Substitutions in a nanobody against a BrnT family toxin

A phenylalanine on a helix of the target, a bacterial BrnT family toxin, lay against several side chains of the starting nanobody. Every structure and every gain or loss in binding described here came from computation, not experiment.

Target sequence: MSSDDEFNSEDLAKIEGFDWDEANIVKNREKHGVEPKESEEVFFNTPLIFLKDPKHSTGNERRFGVLGKTNTGRRLEIYFTVRNKRIRVIASWDMNRKSRIVYIAQEEQEKKQKRGEYT

Starting nanobody: EVQLVESGGGLVQPGGSLRLSCAASDYNFSSYIFGWYRQAPGKGREFVAAINQFGLTRYADSVKGRFTISRDNSKNTVYLQMNSLRAEDTAVYYCAANPTVAGDNGYWGQGTQVTVSS

A model of the two together, with the target as the first chain:
Amino acid sequence: MSSDDEFNSEDLAKIEGFDWDEANIVKNREKHGVEPKESEEVFFNTPLIFLKDPKHSTGNERRFGVLGKTNTGRRLEIYFTVRNKRIRVIASWDMNRKSRIVYIAQEEQEKKQKRGEYT
Amino acid sequence: EVQLVESGGGLVQPGGSLRLSCAASDYNFSSYIFGWYRQAPGKGREFVAAINQFGLTRYADSVKGRFTISRDNSKNTVYLQMNSLRAEDTAVYYCAANPTVAGDNGYWGQGTQVTVSS
């Protein structure tokens, strides 16, 4: 994985914070009911499932996507870019059913590992 | 399943500095989120700082500007640089992997004592 991990490890290993655009704050709040703090929490909870090829990545601005959860367990899908070593959240919304099933399966796998019940 | 061992605690004067280390025993180190928590005598465990897989950091308000969390994936080690130490920073400091923000889950070390006293 390390040799194929250029979009993940190099760009994201030096992240210094978040860069919130007011328009995206308003959009996410009004369209999706997601506050900035909820999106930020996702990056500090596990599992965090990285989406390899998010749709509409452009040649000028690489987009990243993740599935994760807030501190209260709300399961979000987040699309973002990285600018000046800061995460700029473009959109954040509740996972659809398909994504939630995948995410819950990963949560169960993590619980087994923590209890030593893996395999 | 990760084992965590904290070190670097000790006695330091107010205004001094100390650097804590947390050595992790797991080849999946780069995939973990790490946090530092502290517990003073007679108090509950308190969040201090966190660093995620990307190097993004977060701090409790009481330590912002004074403490710096960092990680070195090549050494499987997490650090907490503590500057401008105060008496109220006296506590046992714990390193945690994949904790919740409240610190009631995850893998935990045994702790290292930090005492700030003249």

Numbering runs sequentially along each chain, without an antibody scheme. That phenylalanine, target F44, met binder I33 in CDR1 and binder A50, N52, L56 and R58 in CDR2, while CDR3 reached target N71 and K114. Each round made substitutions in the incumbent, the best binder so far.

1. G55S and L56M changed CDR2, where G55 had grazed target A13 and I15, and L56 had rested on target I15, G17, F18 and F44. The pair seemed favorable to predicted binding and entered the incumbent. S55 remained peripheral, but M56 also reached target I87, perhaps because its longer, flexible chain fitted this hydrophobic patch. Binder R58 gained a salt bridge with target E40, while binder A50 left target F44.

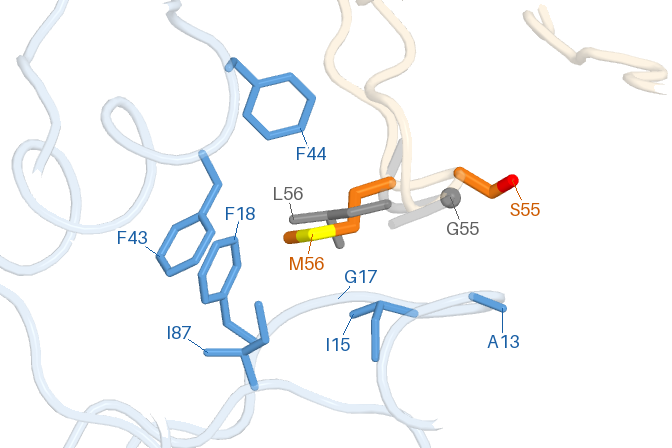
G55S and L56M near target I15, F18, F44 and I87, with old side chains gray, new ones orange and target residues blue. Dashes in these pictures mark polar contacts in a single prediction; a bond that most other predictions lack is treated as absent in the text.

2. V101I and D104T changed CDR3, where V101 had lain against target N71 and D104 had no steady partner. This form was predicted to grip much less tightly. The pose shifted, both new residues only brushed the target, and binder I33 and N52 lost target F44. Either substitution could have been responsible.

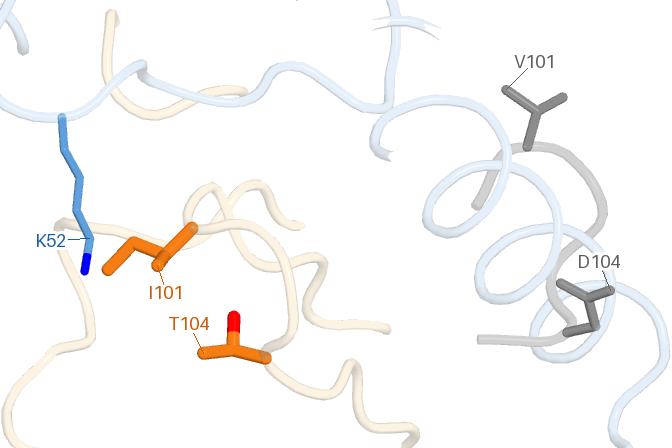
V101I and D104T near target K52, with the old binder laid onto the new pose.

3. I33E and F54K replaced two hydrophobic residues. I33 had touched target F44, N45 and T46; F54 had touched target L12, I15, L48 and F50, with a backbone-to-backbone hydrogen bond to I15. The pair was highly unfavorable for predicted binding. No reliable pose emerged, plausibly because charges are costly to bury against nonpolar surfaces.

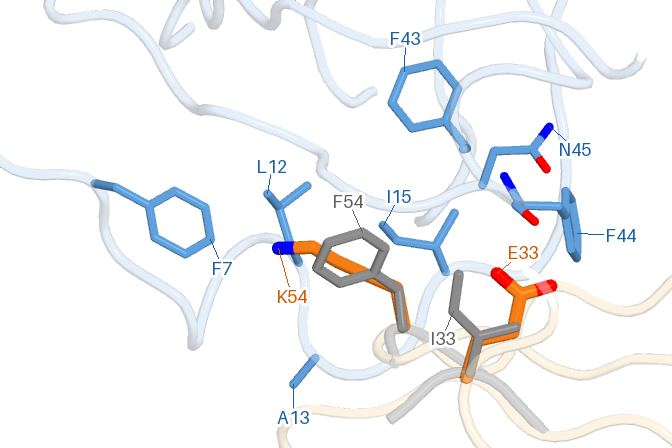
I33E and F54K laid onto the earlier pose, near target L12, I15, F44 and N45.

4. R58I removed the arginine that paired with target E40 and leaned on target F44, while V101S changed the neighbor of target N71. Carrying both, the binder was impaired in predicted binding. I58 kept F44, and S101 kept N71 and added a hydrogen bond to its backbone, making the lost salt bridge the likelier cost.

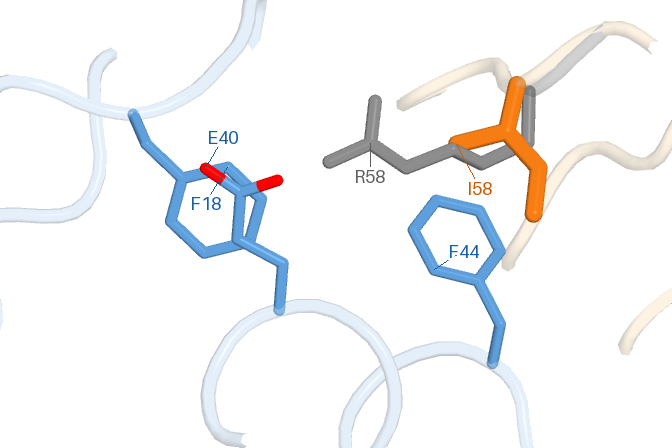
R58I beside target F18, E40 and F44.

5. I33P and N98Y altered the contact of I33 with target F44, N45 and T46, and that of N98, in CDR3, with T46. They shifted predicted binding sharply for the worse. In a displaced pose, P33 kept only T46, Y98 met target K114, and binder F54 lost target I15. Proline probably could not cover the same surface as isoleucine, though tyrosine's bulk may have contributed.

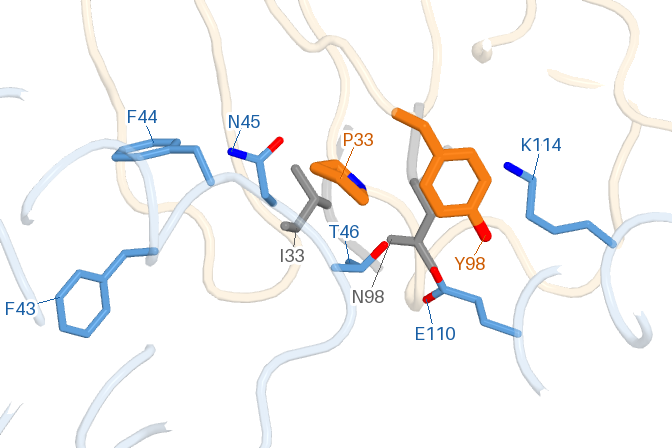
I33P and N98Y near target F44, N45, T46 and K114.

6. F54T and N98S shrank the residues lying on the target's L12, I15, L48 and F50 patch and on target T46, respectively. The pair appeared strongly unfavorable to modelled binding. The binder moved, T54 met only target A13, and S98 had no steady contact. Threonine was probably too small and polar for that patch.

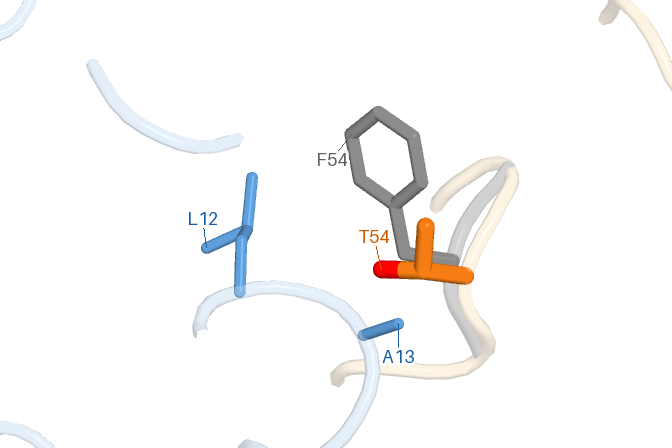
F54T near target L12 and A13, with the old binder laid onto the new pose.

7. M56Q and T57Y changed adjacent CDR2 residues: M56 had covered target I15, G17, F18, F44 and I87, whereas T57 had just skimmed F44. This form was expected to hold the target far less tightly. It had no dependable pose, and the round could not separate the added polarity at 56 from the added bulk at 57.

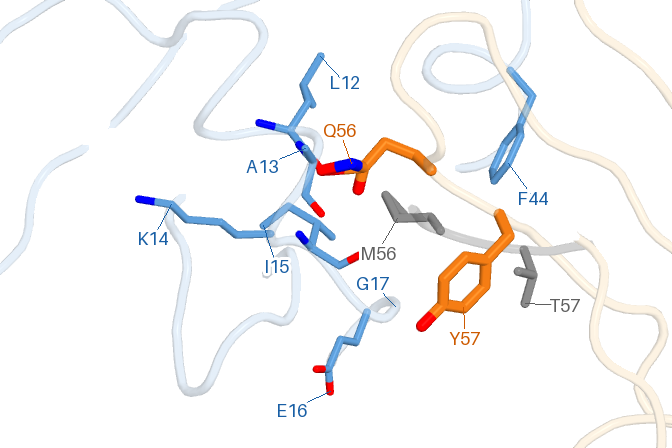
M56Q and T57Y near target I15, G17 and F44.

8. G106P replaced a CDR3 glycine that had only grazed target K114. It was very unfavorable for computed binding. The pose shifted and P106 found no steady partner. So faint a lost contact explains little; proline may instead have prevented a backbone shape that glycine allowed.

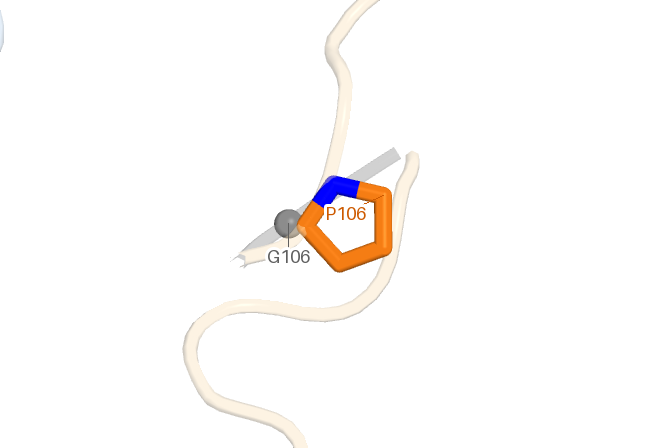
G106P, with the old binder laid onto the new pose and no target residue close enough to draw.

9. N52L replaced the CDR2 asparagine that hydrogen-bonded to the backbone of target F43 and rested on target F44. With it, the binder was severely impaired in predicted binding. No credible pose remained. Leucine is similar in size but its side chain cannot hydrogen-bond, suggesting that this polar link helped position the loop.

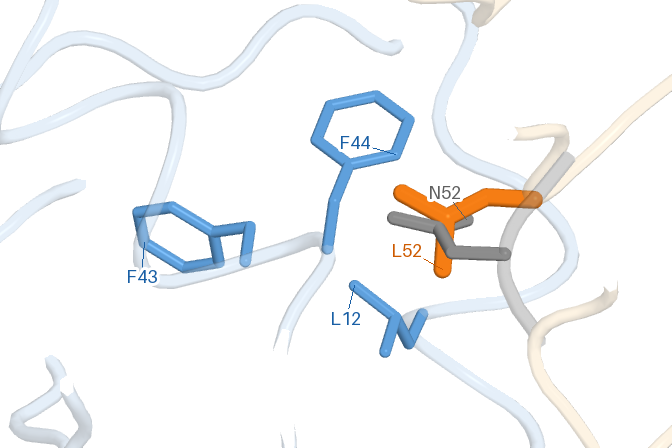
N52L beside target L12, F43 and F44.

10. M56Q was tried alone, at the residue covering target I15, G17, F18, F44 and I87. It moved predicted binding far in the unfavorable direction, again leaving no reliable pose. It was therefore sufficient to account for round 7. Glutamine approaches methionine in length, so its polar amide was the likely problem.

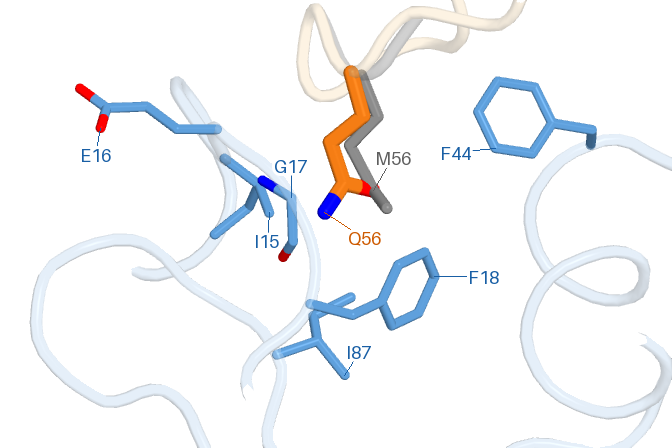
M56Q laid onto the earlier pose, near target I15, F18, F44 and I87.

11. F54I and V101Q replaced the ring on target L12, I15, L48 and F50 and the valine on target N71. The pair seemed unfavorable to predicted binding. I54 kept the backbone bond and most partners, trading L48 for target F43, but Q101 scarcely reached N71 and binder R58 lost its salt bridge. Retaining hydrophobicity may explain why the loss was milder than with lysine or threonine at 54, although the accompanying substitutions differed.

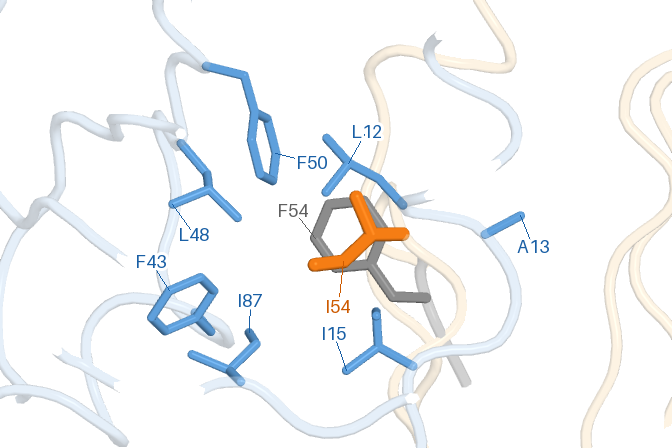
F54I among target L12, I15, F43, L48 and F50.

12. M56G and R58Y replaced two residues touching target F44: the methionine that reached target I87 and the arginine paired with target E40. This form was predicted to grip much more weakly. No trustworthy pose was found, presumably because glycine left the hydrophobic patch uncovered and tyrosine could not supply the positive charge.

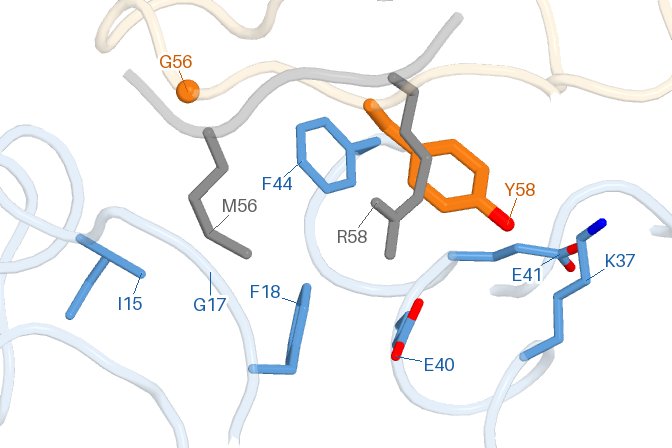
M56G and R58Y near target I15, F18, E40 and F44.

13. F54Y added a hydroxyl to the ring lying on target L12, I15, L48 and F50. It was strongly unfavorable for modelled binding. Y54 touched target S9, L12 and F50 but lost L48 and I15, including the backbone bond, and binder R58 lost target E40. The patch apparently accommodated a hydroxyl poorly, even on an aromatic ring.

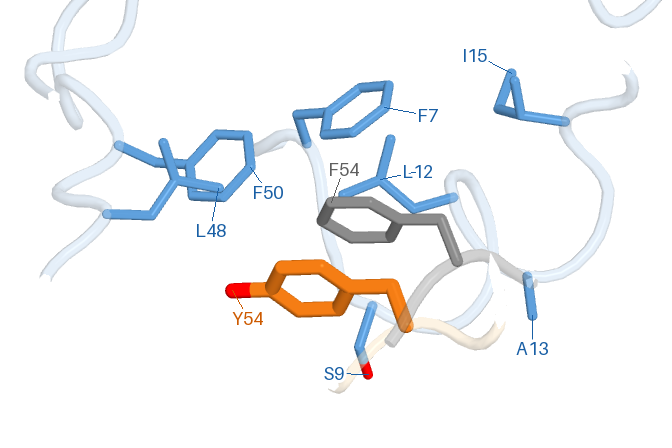
F54Y among target S9, L12, I15, L48 and F50.

14. N105W and Y107R changed the CDR3 residues beside target K114, which N105 had brushed and Y107 had lain against. Carrying them, the binder fell far below the incumbent in predicted binding. The pose moved, neither new residue held a contact, and binder V101 left target N71. Arginine may have been repelled by the lysine, or tryptophan may have been too bulky.

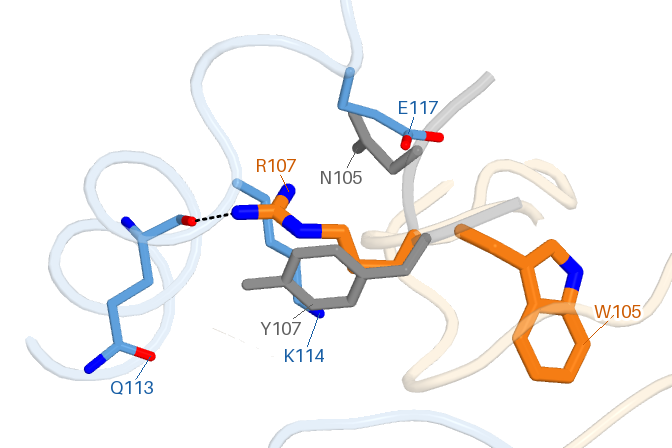
N105W and Y107R near target Q113, K114 and E117.

15. T100N and V101R changed a CDR3 threonine without a steady partner and the valine on target N71. Together they shifted predicted binding favorably and were carried forward. N100 still had no steady contact and R101 kept N71, while binder Q53 and F54 newly reached target F7. The local contacts did not explain the gain, and neither substitution could be credited alone.

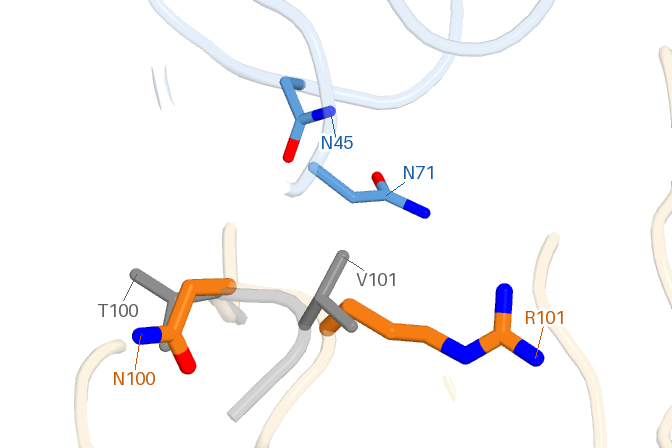
T100N and V101R near target N45 and N71.

16. N105D gave a negative charge to the residue that had lightly touched target K114. It appeared favorable to predicted binding and joined the incumbent. D105 settled against K114 and formed a salt bridge. Since aspartate and asparagine have nearly the same shape, charge pairing was the likely reason.

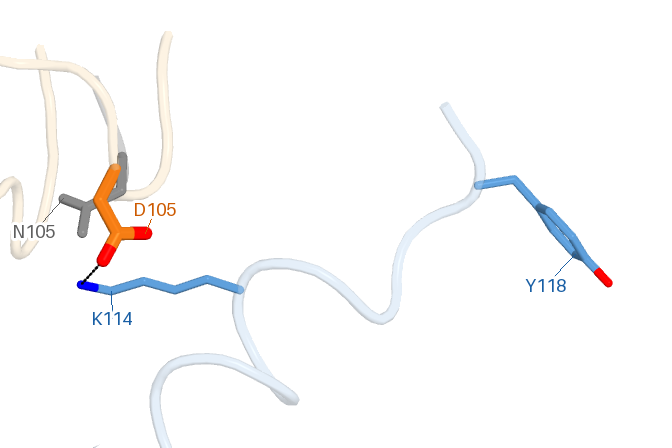
N105D near target K114 and Y118.

17. N98E and R101S replaced N98, which touched target T46 and hydrogen-bonded through its own backbone to target K114, and R101, which rested on target N71. This form was predicted to grip far less tightly. E98 hydrogen-bonded to T46 and S101 to the backbone of N71, but the pose shifted and the contacts with target F7 disappeared, as did the bond from position 98 to K114. The new bonds apparently did not compensate for that rearrangement.

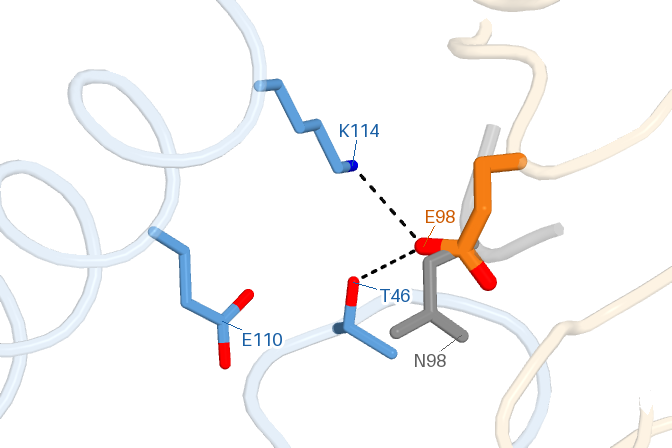
N98E near target T46, E110 and K114.

The best design was the incumbent from round 16, carrying G55S, L56M, T100N, V101R and N105D. It had a confidently modelled interface and was predicted to bind far better than the start.

Final nanobody: EVQLVESGGGLVQPGGSLRLSCAASDYNFSSYIFGWYRQAPGKGREFVAAINQFSMTRYADSVKGRFTISRDNSKNTVYLQMNSLRAEDTAVYYCAANPNRAGDDGYWGQGTQVTVSS

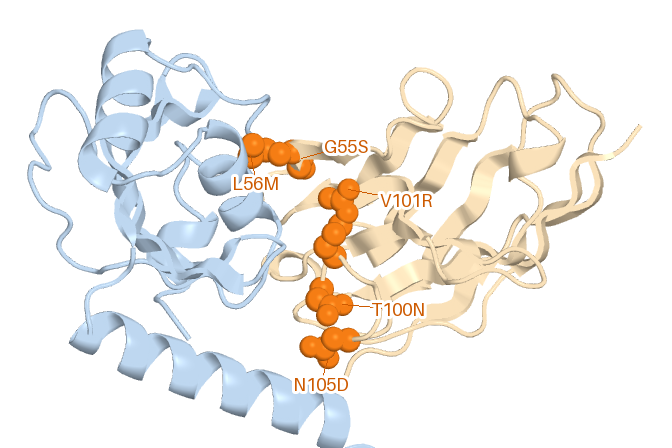
The whole final complex, with the target pale blue, the binder pale orange and side chains that differ from the start as orange spheres.

The predictions favored a hydrophobic core with a few well-placed polar links. In the binder, that meant phenylalanine at 54 against target F7, L12, I15, L48 and F50, methionine at 56 against target I15, F18, F44 and I87, and asparagine at 52 bonding to the backbone of target F43. At the edges they favored complementary charges: binder R58 for target E40, and binder D105 for target K114. Binder I33 on target F44, N45 and T46, N98 on target T46, R101 on target N71 and Y107 on target K114 completed the interface, though none was varied alone.

The clearest things to avoid in the binder were a hydroxyl on the ring at 54, a polar amide at 56, loss of the side-chain hydrogen bond at 52, and proline at 106. Paired substitutions also argued against putting charges in the hydrophobic core, shrinking its side chains or giving up the arginine at 58.